The starting design is an 80-residue minibinder that lays two helices against PyrR, a bifunctional bacterial protein.

Target sequence: MRVLLKAEDYEKVLPRLAAEVIEKENMDKLSIVGIRRRGDYLAVRLKKLIEEKINIDIPIGAIDINLYRDDLSTLSEFPEIKETDIPFDITGKTILLVDDVLYTGRTIRAALNALFEYGRPQRVVLLVLVDRFGRELPISANYVGLALNVPADQYISVRIKELEGEDIVLLKDKA

Starting design: MSPDEIRKLELEAMLPAYLAELGRIARRIRSLERQIDNSGGKNLVELWAQLDAAWRANFRAKRAYRPVYKEWKAVKARLQ

The two are predicted to dock like this:
């Protein structure tokens, strides 16, 4: 187990990413969409950082691509299933899509399919905290916090204050 | 029975079909991902098209489930 980013690294990387977005994107057309479960919290942080530097209100939403597990509930207790929430018009807009880790690209492809049910954005740009490489699809991130190759016997664990109580990125061995 | 008690039973009769559909779609997505992993590059165009369709079905099935679940939750809360 190896620490790749710690809390003070988040405090440097996230403002850098926010500044890159401000420099390269049209803020008048920008909306942010996070991919659950960590990309949505990261998206909230990026929204705040951008709005601290410029006086605008950036729309924000979330995409859920988690899969239901049918081995869970009894007949009398039905699960709450989290949902995609995009309470604004995305057509003709620039969408900043936010995720924690970019790996094969499959998650991003699924998220794009979900997003396009809501409209036709002019542009979608991808921001990830970690690009670990290992693509199966021709998908790249426009904004990357940390890029590194990860061997097949290892994986990236992203932790955030909102869910785990700490900001840390770990490189872990598979069992 | 009260109207809320009747409605709760109606919703509880409906909800398992929604969850069964979500379960079938989830299993299909996982199966397609395994087929892509094992394809050795063959049939990838067709497999990816089917996977994309399955993800769209998953999205729509969750949207169909949500209002039924929310009504059930509200009726259940009124009866407590």
């Amino acid at each position: 187990m190896r620490v790749l980013l710690k809390a003070e690294d988040y405090e440097k990387v996230l403002p850098r990413l926010a500044a890159e977005v401000i420099e390269k994107e049209n803020m008048d057309k920008l909306s942010i969409v996070g991919i659950r479960r960590r990309g949505d919290y990261l998206a909230v942080r990026l929204k705040k950082l951008i709005e601290e530097k410029i006086n605008i209100d950036i729309p924000i939403g979330a995409i859920d691509i988690n899969l239901y597990r049918d081995d869970l509930s009894t007949l009398s207790e039905f699960p709450e299933i989290k949902e995609t929430d995009i309470p604004f018009d995305i057509t003709g807009k620039t969408i900043l899509l936010v995720d924690d880790v970019l790996y094969t690209g499959r998650t991003i492809r699924a998220a794009l399919n979900a997003l396009f049910e809501y409209g036709r954005p002019q542009r979608v740009v991808l921001l990830v905290l970690v690009d670990r490489f290992g693509r199966e699809l021709p998908i790249s991130a426009n904004y990357v916090g940390l890029a590194l190759n990860v061997p097949a016997d290892q994986y990236i664990s992203v932790r955030i204050k909102e869910l785990e109580g700490e900001d840390i990125v770990l490189l872990k061995d598979k069992a | 029975m009260s109207p809320d008690e009747i409605r709760k039973l109606e919703l509880e009769a409906m909800l398992p079909a929604y969850l069964a559909e979500l379960g079938r779609i989830a299993r299909r997505i996982r199966s397609l991902e395994r087929q892509i992993d094992n394809s050795g590059g063959k049939n990838l165009v067709e497999l990816w098209a089917q996977l994309d369709a399955a993800w769209r079905a998953n999205f729509r099935a969750k949207r169909a489930y949500r209002p039924v679940y929310k009504e059930w939750k509200a009726v259940k809360a009124r009866l407590q």

The binder's first helix rests mostly nonpolar side chains on the target's loop residues L67, Y68 and F78. Its second helix follows the same loop region and reaches a helix carrying target R109, N113 and E117. All structures and effects on binding here come from a model's predictions, not from measurements.

Each mutant alters the binder, building on the best design so far, and its changes are kept only if it scores above that design.

Problem: On the first helix, I29 rests on target L67 and E33 grazes target R106. What do I29->N and E33->Q do?

Solution: The mutant scores level with the start, which stays in place. N29 still meets target L67, Q33 makes only light contact, and binder R30 gains hydrogen bonds to the loop's backbone. Position 29 apparently need not be hydrophobic.

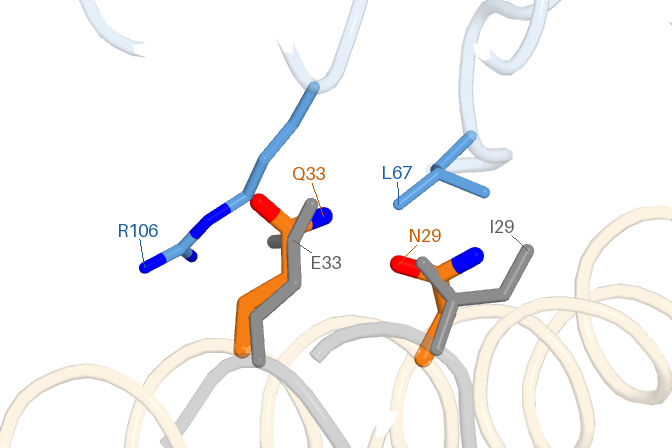
I29->N and E33->Q beside target L67 and R106, with old side chains gray, new ones orange and target residues blue. The close-ups each come from a single predicted structure, whose polar contacts are dashed; a bond that most other predictions lack is treated as absent in the text.

Problem: On the second helix, W55 covers target I65, L67 and A110, while K62 pairs with target D64 and touches target N66 and I81. How do W55->Y and K62->V fare?

Solution: Predicted binding hardly moves. Y55 keeps only target A110, and V62 lies against target I81 and E83. A new hydrogen bond from binder R66 to the backbone of target I81 may help offset the losses.

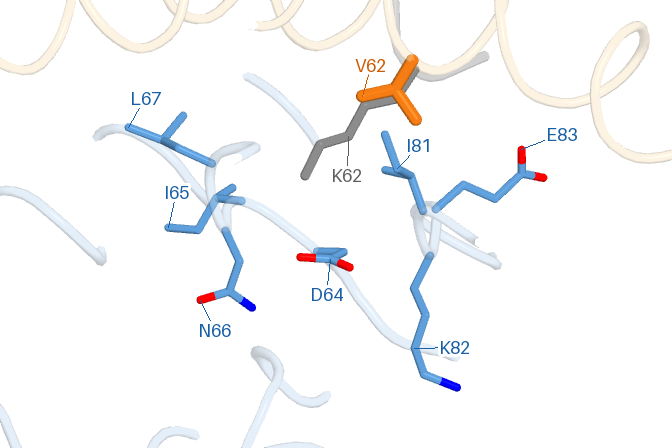
K62->V among target D64, N66, I81 and E83.

Problem: Also on the second helix, F59 lies against target T84, E117 and Y118, and Y69 against target F78, P79 and E80. What follows from F59->R and Y69->R?

Solution: This mutant scores above the start and becomes the best design so far. R59 touches target A114 and forms a salt bridge with target E117, while R69 hydrogen bonds to the backbone of target F78 and P79. Arginine plausibly suits this acidic surface and its available carbonyls, though neither change is tested alone.

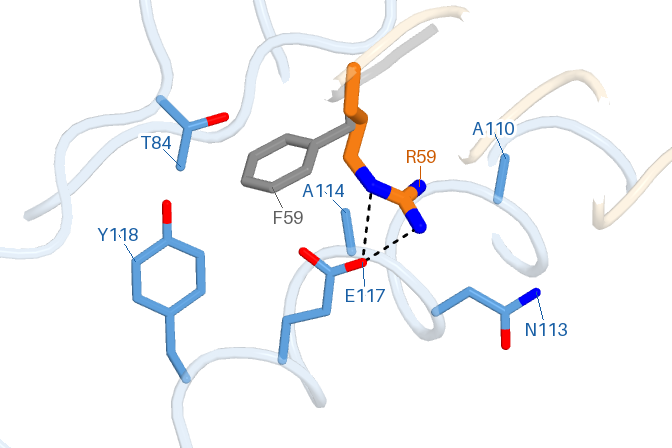
F59->R near target T84, A114, E117 and Y118.

Problem: In the first helix, E12 leans on target F78 and A26 on target L67. What happens with E12->V and A26->F?

Solution: Binding is predicted to weaken sharply, and the model cannot place the binder reliably. Phenylalanine may be too large for alanine's spot, and valine is a poorer helix former than glutamate, but there are no dependable contacts to check either idea.

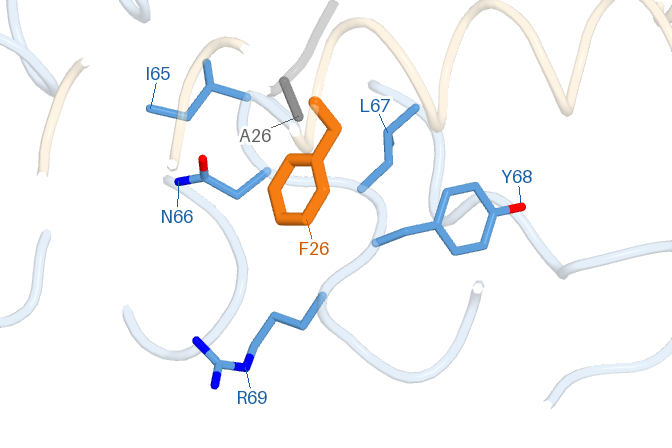
A26->F with target N66, L67 and Y68.

Problem: Along the same helix, L15 touches target F78, and E33 now has a backbone hydrogen bond with target R106. Where do L15->I and E33->W lead?

Solution: The mutant scores far below the best design so far. W33 trades the hydrogen bond for packing against target R106. I15 still reaches target F78, but binder P16 and L19 lose it, suggesting a disturbed fit around that ring.

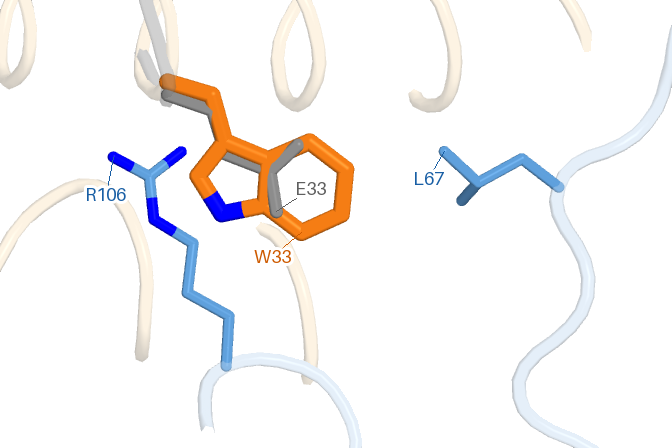
E33->W beside target L67 and R106.

Problem: Starting from those same contacts with target F78 and R106, what if L15->I comes with E33->D?

Solution: By the model, this mutant is less likely to bind. D33 keeps the hydrogen bond and adds a salt bridge to target R106, yet binder P16 and L19 again leave target F78. That repeated loss casts suspicion on the shared L15->I, while the milder drop suggests that an acid suits position 33 better than tryptophan does.

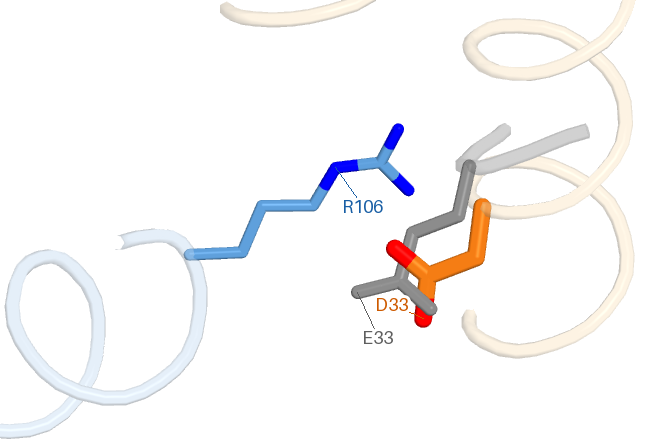
E33->D next to target R106.

Problem: I36 on the first helix only brushes target R106, while W48 on the second spans target R106, R109 and L137. What is the effect of I36->W and W48->F?

Solution: The pair is predicted to strengthen binding, and both changes carry forward. W36 takes over target R106 and L137, while F48 stays on target R109. Sharing the patch between a ring from each helix may cover the long arginine side chains better.

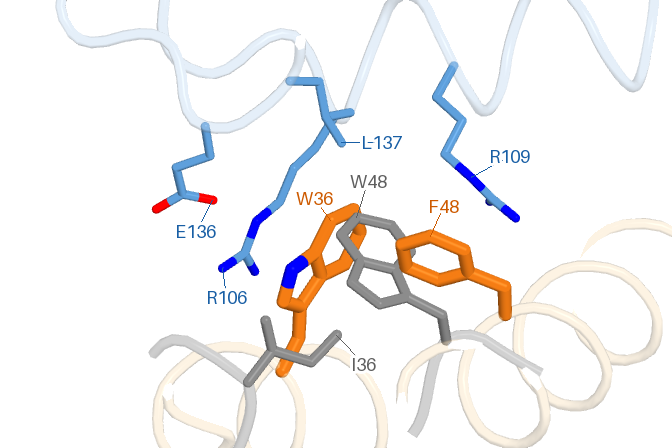
I36->W and W48->F around target R106, R109 and L137.

Problem: With W36 on target R106 and L137, and R59 on target A114 and E117, how do the reversions W36->I and R59->F turn out?

Solution: They score below the best design so far. I36 hardly reaches target R106, and F59 returns to target T84, E117 and Y118 without a salt bridge. Lost aromatic packing, lost charge pairing or both could account for the drop.

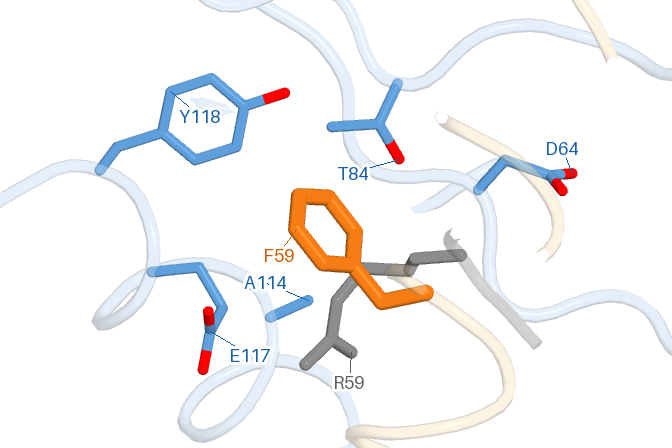
R59->F with target T84, A114, E117 and Y118.

Problem: On the second helix, Y65 hydrogen bonds to the backbone of target P79, and R69 to that of target F78. Both also lie against the loop. What comes of Y65->F and R69->L?

Solution: The model finds binding much less likely. F65 still touches target I81 and L69 touches target F78, but neither side chain can donate a hydrogen bond. Binder E12 and P16 also lose target F78, so those polar links probably help align the loop with both helices.

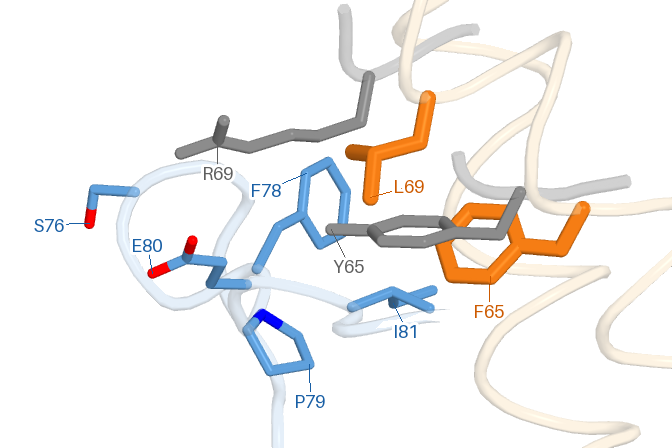
Y65->F and R69->L along target F78, P79, E80 and I81.

Problem: A26 sits against target L67, and R59 against target A114 and E117. How does the design respond to A26->I and R59->G?

Solution: Predicted binding weakens. I26 reaches target L67, Y68 and D70, but binder L19 shifts off target Y68 and F78, and G59 makes no lasting contact. Added bulk may displace the loop, while glycine gives up the salt bridge and could loosen its helix.

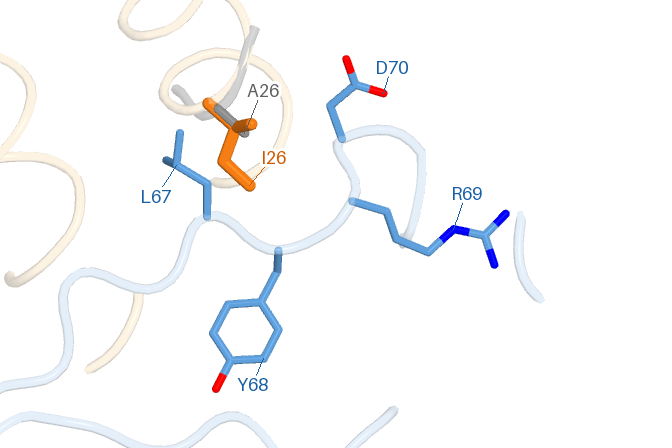
A26->I near target L67, Y68 and D70.

Problem: On the second helix, N58 skims target N66 and L67, while R66 has a salt bridge with target E83 and a hydrogen bond to the backbone of target I81. What about N58->D and R66->N?

Solution: The mutant scores above the best design so far and replaces it. Binder N66 keeps the backbone bond and hydrogen bonds to target E83, and binder R56 gains a salt bridge with target E117. However, D58 sits near the like charge of target D64, so the contacts explain the gain only partly.

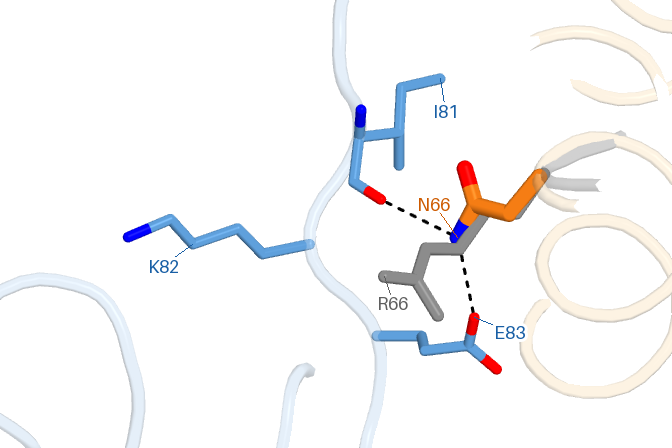
R66->N beside target I81, K82 and E83.

Problem: On the first helix, G23 lightly touches target Y68 and D70, and D37 pairs with target R106. What do G23->I and D37->Q bring?

Solution: This mutant scores far below the best design so far, with no trustworthy bound arrangement. Isoleucine might crowd the loop, and glutamine cannot keep the salt bridge, but either cause is conjecture.

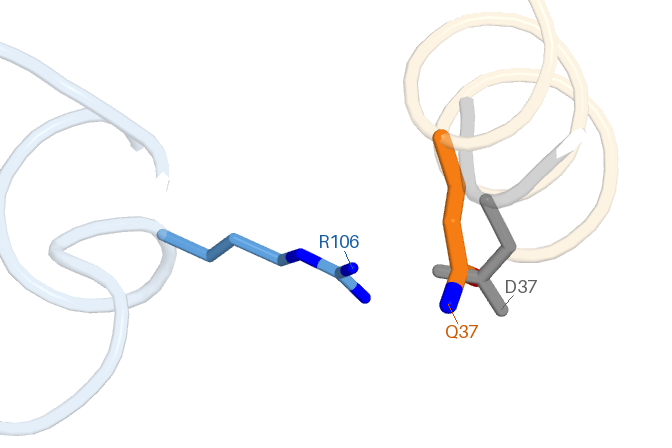
D37->Q next to target R106.

Problem: R59 pairs with target E117, and binder N66 hydrogen bonds to target I81 and E83. How do R59->Q and N66->F compare?

Solution: They are predicted to weaken binding greatly. Q59 keeps target A114 and hydrogen bonds to target T84, but the salt bridge is gone, and F66 merely rests on target E83. These acidic patches seem to favor the charge pairing and hydrogen bonds they had.

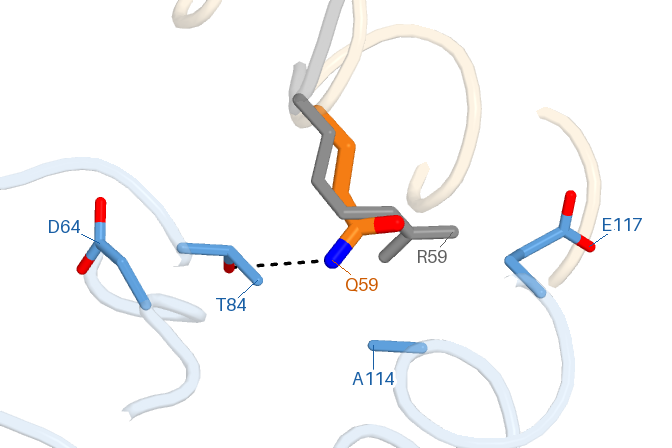
R59->Q among target T84, A114 and E117.

Problem: In the first helix, L22 nestles against target Y68, and R27 forms a salt bridge with target D70. What results from L22->E and R27->T?

Solution: By the model, the mutant is far less likely to bind, and its placement is uncertain. A plausible cost is putting a charge where leucine met an aromatic ring, perhaps compounded by removing the partner of target D70.

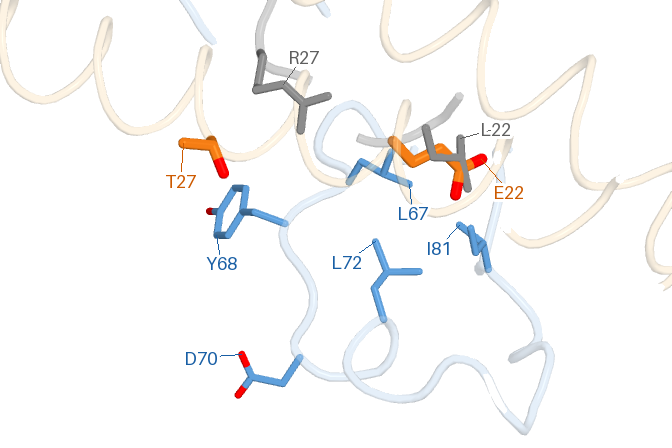
L22->E and R27->T with target L67, Y68 and D70.

Problem: R27 pairs with target D70, and I29 rests on target L67. Where do R27->Y and I29->Y leave the design?

Solution: The mutant scores about the same and is not kept. Y27 finds no consistent partner, Y29 stays on target L67, and binder W55 shifts toward target A114 and E117. The salt bridge looks dispensable here, which makes L22->E the likelier cause of the previous drop.

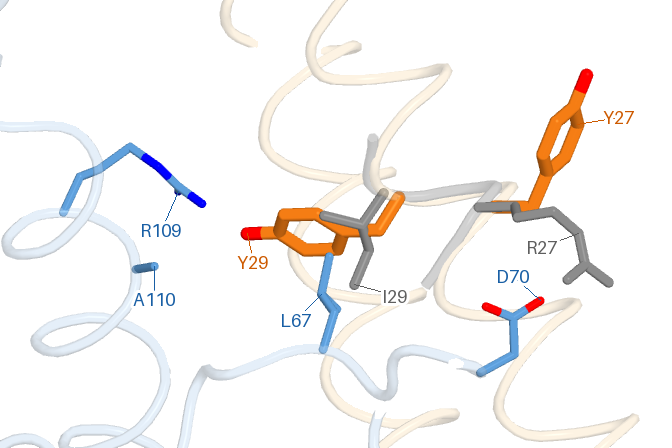
R27->Y and I29->Y near target L67, D70, R109 and A110.

The best design overall carries I36->W, W48->F, N58->D, F59->R, R66->N and Y69->R. It scores far above the start, with a confidently predicted interface.

Final design: MSPDEIRKLELEAMLPAYLAELGRIARRIRSLERQWDNSGGKNLVELFAQLDAAWRADRRAKRAYNPVRKEWKAVKARLQ

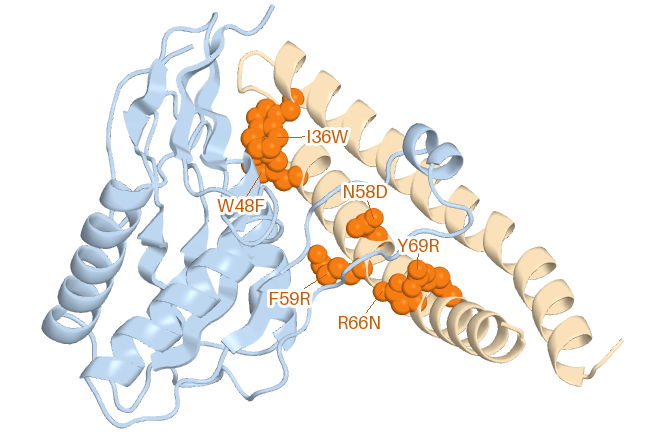
The final complex, with the target pale blue, the binder pale orange and side chains that differ from the start as orange spheres.

For this target, the predictions favor a close nonpolar fit along the first helix: binder L15, P16 and L19 around target F78, L22 on target Y68, and small residues at 23 and 26. They also favor aromatic rings at binder positions 36 and 48 over target R106, R109 and L137, with acids at 33, 37 and 52 meeting those arginines.

Along the second helix, the favored side chains are largely polar: arginine at binder position 59 for target E117, and hydrogen bond donors at 65, 66 and 69 for the target backbone from F78 to I81. Binder positions 27, 29, 55 and 62 show some tolerance.

Because the changes come in pairs, individual roles remain inferences. With that caution, the predictions argue against adding bulk at binder positions 23, 26 or 33, using isoleucine at 15, putting an acid at 22, or trading the donors along the target's loop for purely hydrophobic side chains.